The target was a mobilization protein from Cytophagaceae, possibly a single domain of it.

Target sequence: MVTNFSSPIKGANAGSCQRLADYLEKENNQLAPNQREEFFCAQHDKVSVVDVVASIDQNGAAQGLKSGQDRFYTFTVDPSQKELAHIAGDTEQLRAYTRQVMENYAANFGKGIESGDLVWFAKIEHSRSYSHTDQAVQDGTAQKGQPKEGDQTHVHVIVSRFKEREHDRERTMSLSPLTNHRQAGGAIGNGFDRVNFIQANERSFDALTGYQREQTETFAHAKAATSAHQIDRLATREQAIKASIERDRPQQIEPLRERSHQPDQTQSNSLSL

Starting minibinder sequence: SSDDELQAYMRSLIARLHEMMQSLIAIAERAGKGSEAMARLRRAFERLQNADPADQFDRIEEFMEEYEKLLDALEQ

The predicted pose of the binder on its target:
């Protein structure tokens, strides 16, 4: 899977992005100089932390939100080990890919939004640490804060909830990736299609980098397998209802062969594909 | 060719869902239950059958939701 669109931490994004930006800068300061990465955006490969915070916070201020509503969102772009090996540490290509991901993000709203209408910043990171949510920490085989092994290269993205302002304190369109497009209603809905976003990002990686993706590596393959398991559960419930109705069916005349022949045990199921 | 394999998987799932819908509707008709749920399930399948590839997973989820609602109605 090329991208890992995770849910934002509820309530953490209601104020300033300062804490997130400081966290990312602190980790960078603990790295060797050749492992340090700068924030980047659509137009620039290097953006100061101060400018990131100022831009995100200024675009989110005075937009008419209630207390505790998110003003910005975060997600990660998480290349697989095979995808990372394919790009072979080319951070210029990873930045170019991230910019295409943000084009796909903007387009996903279906409102004629382009990435130039967003206020977003990203930072490449080359290491990860175990967190309390990792199974290995829960199982006691790793410690919280312990560095993960292997190539952990990924991209953090910070994006304003709102379309970019042209004027100070202007109220602009809200662009929330947390509102499912099915729930937003119809072709004009303000919803976000996460499945389409993930698949678009997968196609964009392959097109940009020339990656030769196997069918079993696709998001669609994984999603189809998950759907098949859900379908099996529903089919099991239907079979239980069908069996219950058959047991309760009134009998008019008992078949002479019923006890000595059992063809309904072998071929009566009509649910196979 | 990998797109062809994916579309074969999707066609297989859709064909299975069609057979499951026909079976569940037959059960519901014999029970005399769930007429509105049956109509919603048929509409969900039409939307799935006519969906562009980019929308297929959403239409499958909508179909499974309506299928489950009809199951719920029959289990009462």
């Amino acid at each position: 899977m090329v991208t890992n669109f995770s849910s934002p931490i509820k309530g953490a994004n209601a104020g300033s992005c300062q804490r997130l930006a400081d966290y990312l800068e602190k980790e960078n300061n603990q790295l060797a100089p050749n492992q340090r990465e700068e924030f980047f955006c659509a137009q620039h490969d290097k953006v100061s932390v101060v400018d990131v915070v100022a831009s995100i916070d200024q675009n989110g201020a005075a937009q008419g939100l209630k207390s505790g509503q998110d003003r910005f969102y975060t997600f990660t772009v998480d290349p697989s080990q095979k995808e990372l090996a394919h790009i072979a540490g080319d951070t210029e290509q990873l930045r170019a890919y991230t910019r295409q991901v943000m084009e796909n993000y903007a387009a996903n709203f279906g409102k004629g939004i382009e990435s130039g209408d967003l206020v977003w910043f990203a930072k490449i990171e080359h290491s990860r640490s175990y967190s309390h949510t990792d199974q290995a920490v829960q199982d006691g085989t790793a410690q919280k804060g312990q560095p993960k092994e292997g190539d952990q290269t990924h991209v953090h993205v910070i994006v304003s909830r709102f379309k970019e302002r042209e004027h100070d304190r202007e109220r602009t369109m809200s662009l929330s990736p947390l509102t499912n497009h099915r729930q937003a209603g119809g072709a004009i809905g303000n919803g976000f299609d996460r499945v389409n976003f993930i698949q678009a990002n997968e196609r964009s990686f392959d097109a940009l980098t020339g990656y030769q993706r196997e069918q079993t590596e696709t998001f669609a393959h994984a999603k189809a397998a998950t759907s098949a398991h859900q379908i099996d559960r529903l089919a099991t419930r239907e079979q239980a209802i069908k069996a219950s109705i058959e047991r309760d069916r009134p009998q008019q005349i008992e078949p002479l062969r019923e006890r000595s022949h059992q063809p309904d045990q072998t071929q009566s199921n009509s649910l196979s594909l | 060719s990998s797109d062809d394999e994916l579309q074969a998987y999707m066609r297989s799932l859709i064909a299975r869902l069609h057979e499951m819908m026909q079976s569940l509707i037959a059960i519901a008709e014999r029970a005399g239950k769930g007429s509105e749920a049956m109509a919603r399930l048929r509409r969900a399948f039409e939307r799935l059958q006519n969906a562009d590839p980019a929308d297929q997973f959403d239409r499958i989820e909508e179909f499974m939701e309506e299928y489950e609602k009809l199951l719920d109605a029959l289990e009462q």

All structures were computed, and each outcome reflects a predicted interface score with no experimental confirmation.

The first step, L17F+I27F+D58G, was predicted to be harmless and was not retained. Binder Phe17 packed on target Ile231 as leucine had, while Phe27 kept target Lys242 and exchanged Glu238 for Ile245. Binder Gly58 gave up the aspartate's hydrogen bond to target His181, but also its proximity to the like-charged Asp193. Gains and losses may have cancelled in the shifted pose.

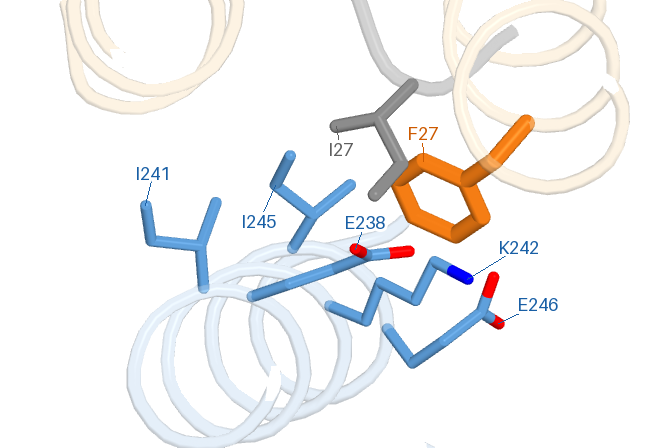
I27F near target Glu238, Lys242 and Ile245, with the old side chain gray, the new one orange and target residues blue. In every panel, a dashed line is a polar contact in that particular model; the text goes by what most predictions agree on, which may be fewer bonds.

E5N+M20Y+L71D was inferior by the score. Binder Met20 and Leu71 had both packed on target Leu234. In a different pose, Tyr20 lay against target Glu238, Ile241, Lys242 and Ile245, and Asp71 hydrogen-bonded to target Ser244 near the like-charged Asp248. Losing the original nonpolar packing probably mattered more than the change at binder position 5, which had only grazed the target.

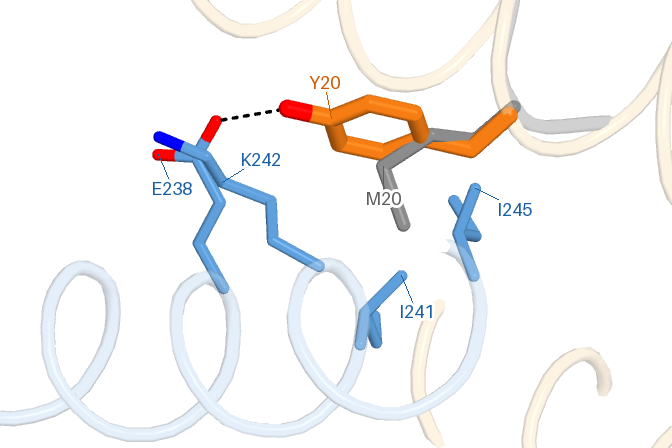
M20Y near target Glu238, Ile241, Lys242 and Ile245, with the old binder laid onto the new pose.

D58Q left the modelled interaction about the same, and the parent sequence stayed. Binder Gln58 only brushed target His181, and the salt bridge from binder Glu65 to target Arg182 disappeared. Removing a negative charge near target Asp193 may have offset these losses.

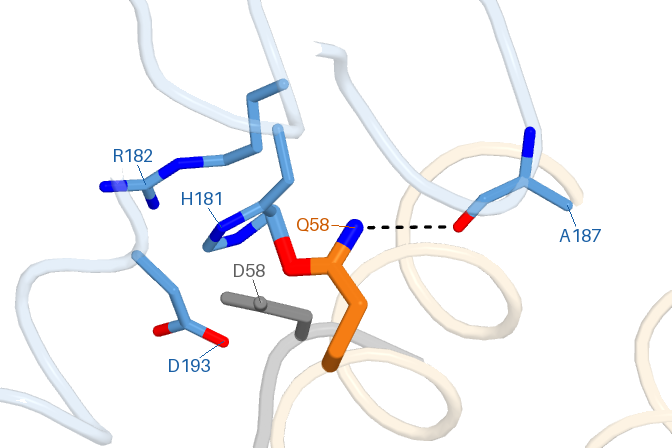
D58Q beside target His181, Arg182 and Asp193.

L6G+Y67K+E68R was predicted to be very harmful, and no reliable binding pose emerged. In the parent sequence, Leu6 packed on target Ala220, Tyr67 bonded to target Glu238, and Glu68 paired with target Arg237. Glycine removed a packing side chain and arginine reversed a complementary charge, but the individual effects were not separated.

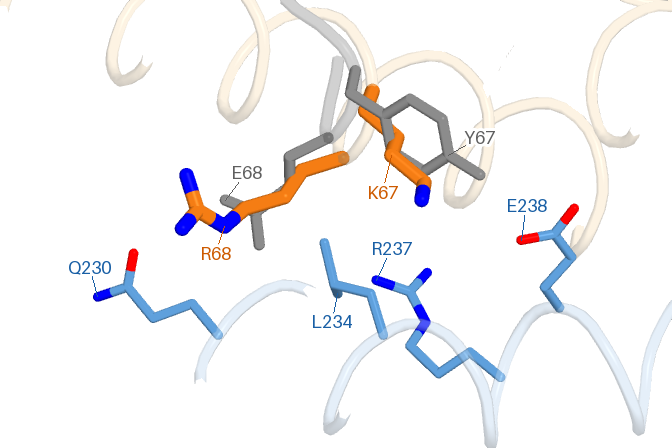
Y67K+E68R with target Leu234, Arg237 and Glu238.

With E5D+Y67K+E75F, the modelled interaction became much weaker, again without a dependable pose. Phenylalanine could not replace the salt bridge from binder Glu75 to target Arg237. Y67K, shared with the previous step, removed a ring from target Leu234 and was a plausible cause, although it was never tested alone.

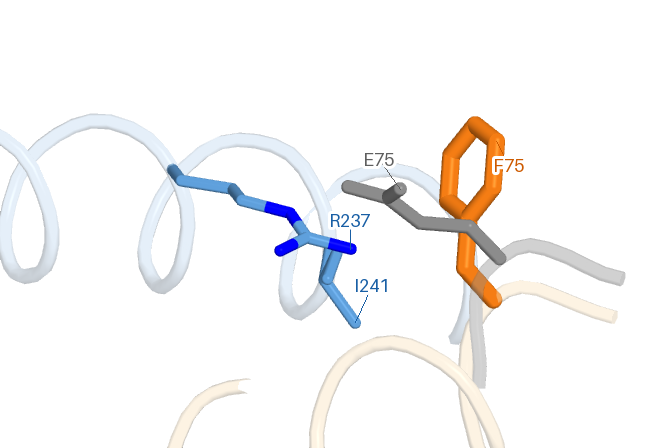
E75F beside target Arg237 and Ile241.

The single mutation R16L was inferior by the score. Binder Arg16 had packed on target Ile231 and formed a salt bridge with Asp232, whereas leucine made only glancing contact with target Ile231 and Leu271. The site appeared to favor a long side chain ending in a positive charge.

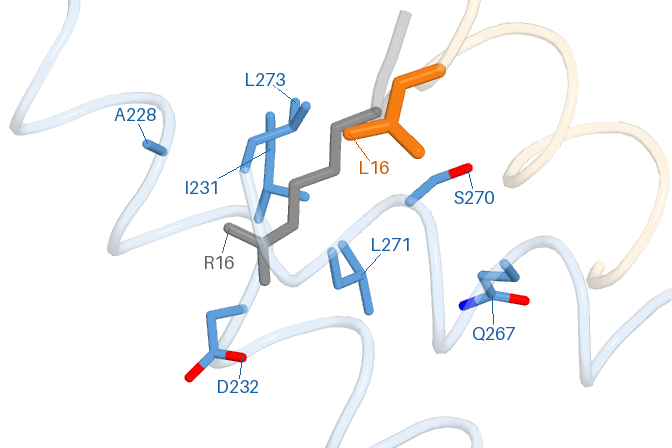
R16L near target Ile231, Asp232 and Leu271.

F57I was predicted to be harmless and was not carried forward. Like phenylalanine, binder Ile57 packed on target Val195, Ala220 and Lys223, and it traded Ala224 for Phe219. This largely nonpolar site evidently did not require an aromatic ring.

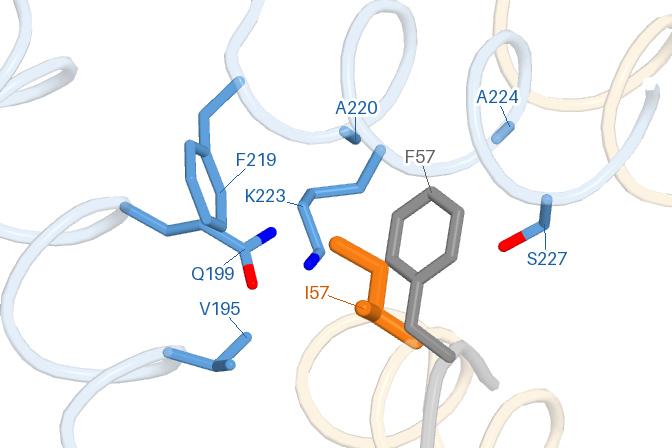
F57I among target Val195, Phe219, Ala220, Lys223 and Ala224.

Y9G+S12V+L71W was far inferior by the score, and the binder could not be placed with confidence. Glycine removed the packing of binder Tyr9 on target Gln215 and His221 and may have destabilized the first helix. Tryptophan may have crowded the space Leu71 had filled between target Leu234, Arg237 and Glu238. Binder Ser12 had made no stable contact.

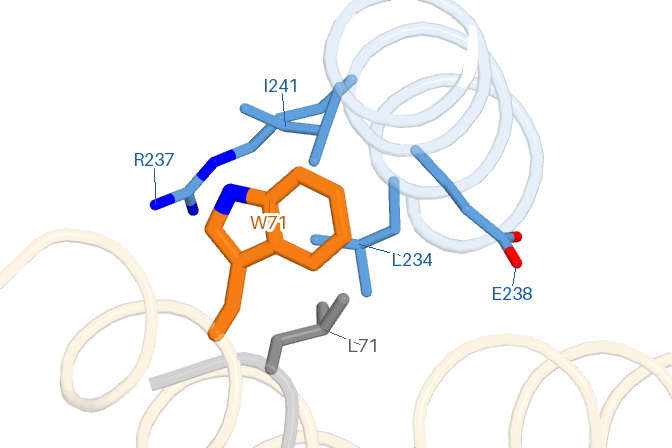
L71W against target Leu234, Arg237, Glu238 and Ile241.

A54H made no appreciable difference to the score and was set aside. Alanine and histidine at this binder position both just reached target Asn196, so the larger side chain apparently added little.

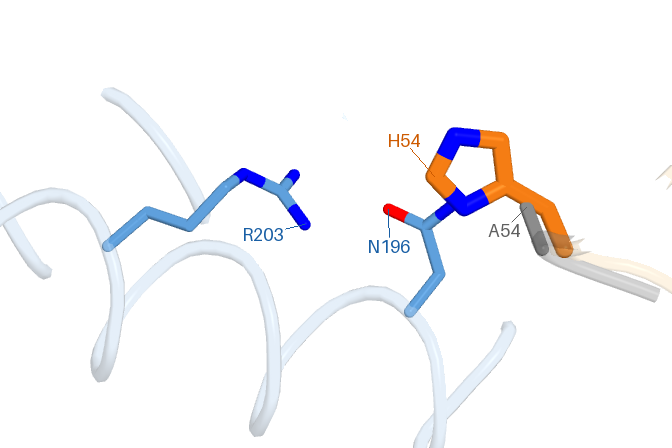
A54H near target Asn196 and Arg203.

Y9R strengthened the modelled interaction and became the parent sequence. Binder Tyr9 had rested on target Gln215 and His221, while arginine packed on target Ala224 and Ala225. Its flexible chain may have fitted these small residues better. However, no new salt bridge appeared and binder Leu24 and Leu71 each lost a contact, so the contacts did not fully explain the gain.

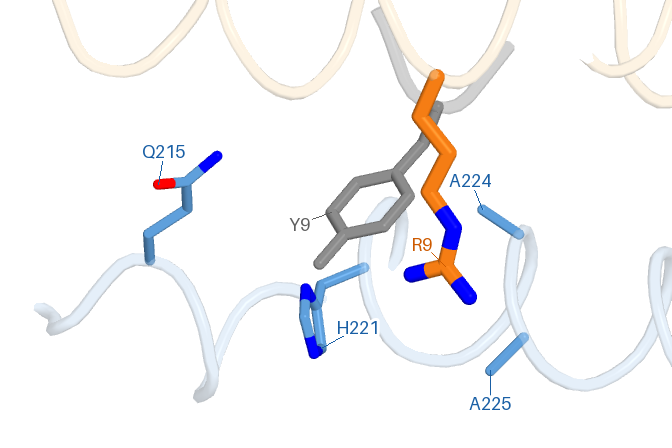
Y9R with target Gln215, His221, Ala224 and Ala225.

E61D+E62D+Y67H was superior by the score and was carried forward together with Y9R. Both binder glutamates had touched target Arg182, and both shorter aspartates let it go, although Asp61 kept the salt bridge to target Lys223. Binder His67 preserved the tyrosine's packing on target Leu234 and hydrogen bond to Glu238. Binder Asp55 gained a hydrogen bond to target Asn196, and Asp58 now lay against the backbone of target Arg194 to Asn196. This closer fit may have produced the gain, which could not be assigned to one mutation.

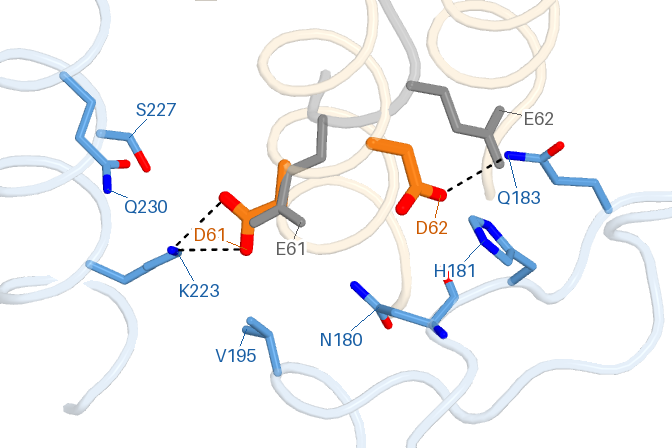
E61D+E62D near target Asn180, His181 and Lys223.

L13F+M20F+L24A was predicted to be strongly harmful. Binder Phe13 added target Ser227 to the leucine's contacts, Phe20 kept the methionine's partners (target Ile231, Leu234 and Ala235), and Ala24 replaced packing on target Glu238 with a backbone hydrogen bond. The pose shifted, separating binder Arg16 from target Ile231 and binder Asp55 from target Asn196. The rigid rings may have been too bulky for the closely packed helices.

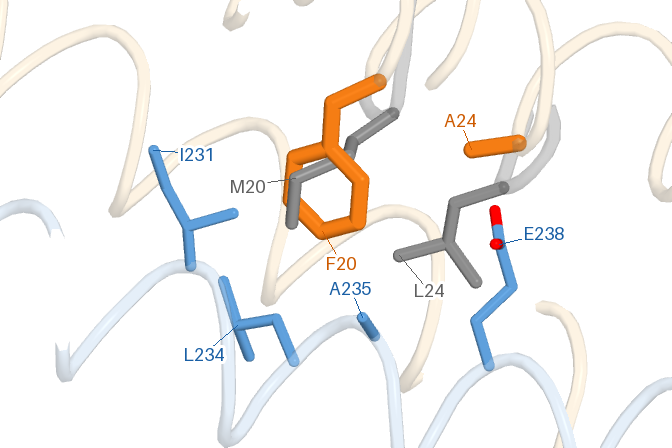
M20F+L24A against target Ile231, Leu234, Ala235 and Glu238.

The modelled interaction weakened with E68P. Binder Pro68 still touched target Leu234, but the salt bridge to target Arg237 was gone and the pose moved. Proline also lacks the backbone amide hydrogen used in helical bonding, so distortion of the third helix may have added to the cost.

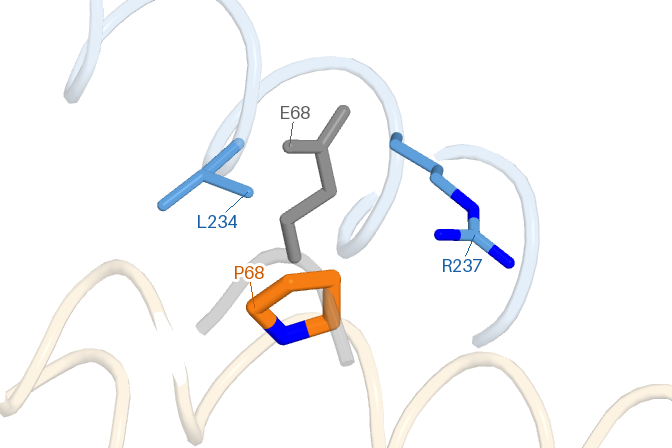
E68P beside target Leu234 and Arg237.

S2D+Q22L+D58E was inferior by the score. Binder position 2 still packed on target Gln215, and position 22 remained out of steady contact. Binder Glu58 formed a salt bridge with target Arg182 but lost the aspartate's hydrogen bonds to the backbone of target Arg194, Val195 and Asn196, and binder Arg59 parted from target Asp193. The extra length at position 58 was the likeliest cause.

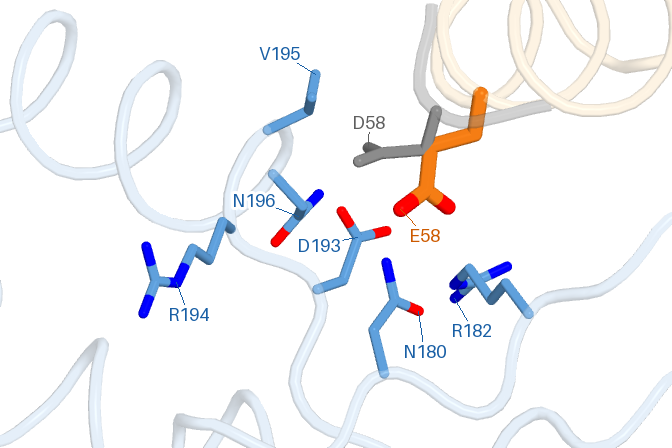
D58E with target Arg182, Asp193, Arg194, Val195 and Asn196.

F57Y made the modelled interaction much weaker. Binder Tyr57 hydrogen-bonded to the backbone of target Ala220 but lost the phenylalanine's packing on Val195. The pose shifted, and the bond from binder Asp55 to target Asn196 broke. Since isoleucine had been tolerated in the starting sequence, the site seemed to accept a new nonpolar shape more readily than an added hydroxyl.

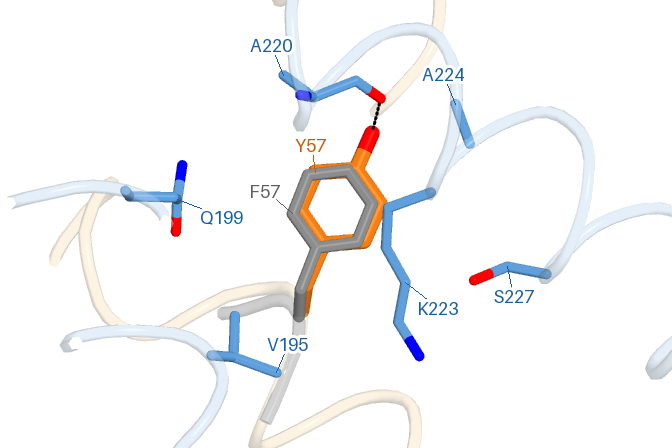
F57Y among target Val195, Ala220, Lys223 and Ala224.

M20R+D58N+D61R was predicted to be harmful. Binder Arg20 gained a salt bridge with target Glu238 but left Leu234. Binder Asn58 bonded to target Asp193 in place of the neighboring backbone, and Arg61 exchanged the salt bridge with target Lys223 for a hydrogen bond to His181. In the shifted pose, the new polar contacts apparently did not repay those lost.

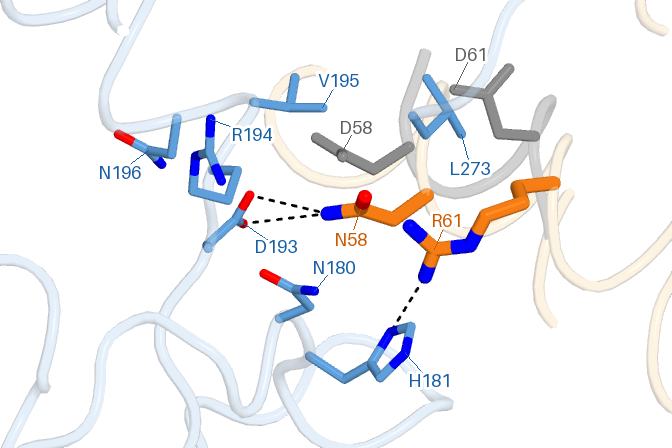
D58N+D61R near target His181, Asp193, Arg194, Val195 and Asn196.

L24K was predicted to be harmless, and the parent sequence was kept. Binder Lys24 retained the leucine's packing on target Glu238 and added a salt bridge to it. The gain may have been cancelled as binder His67 lost its bond to the same glutamate and binder Arg30 lost its pairing with target Glu246.

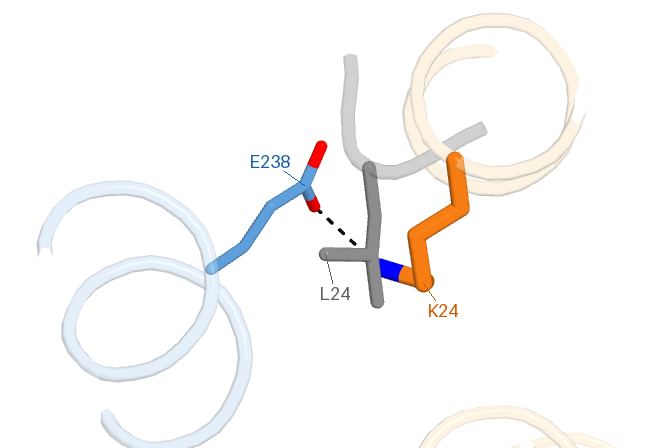
L24K beside target Glu238.

The best design overall carried Y9R+E61D+E62D+Y67H. It was far superior to the start by the score, and its interface was predicted with confidence.

Final sequence: SSDDELQARMRSLIARLHEMMQSLIAIAERAGKGSEAMARLRRAFERLQNADPADQFDRIDDFMEEHEKLLDALEQ

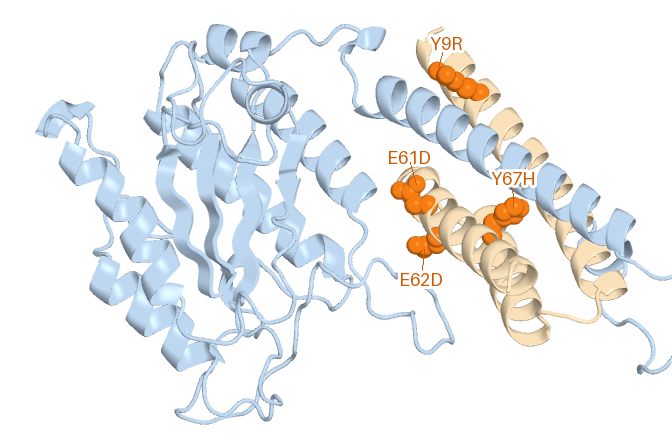
The final complex, with the target pale blue, the binder pale orange and side chains that differ from the start as orange spheres.

The predictions favored a nonpolar core in which binder Leu13, Leu17, Met20 and Met64 covered target Ile231 and Leu234, Leu71 and Leu74 covered target Ile241, and phenylalanine or isoleucine at binder position 57 met target Val195 and Ala220. Around this core, they favored binder Arg16 opposite target Asp232 and acidic side chains at binder positions 61, 68, 72 and 75 opposite target Lys223 and Arg237. Arginine was preferred at binder position 9, and a hydrogen-bonding ring, histidine or tyrosine, suited position 67. Binder Asp58 was replaceable at first but appeared useful once it engaged the target backbone at Arg194 to Asn196.

The predictions argued against a hydroxyl at binder position 57, proline at 68 and leucine at 16. On the weaker evidence of combined mutations, they also disfavored glycine at binder positions 6 and 9, aromatic rings or charges at 20 and 71, lysine at 67, and charge reversal opposite the target's basic residues.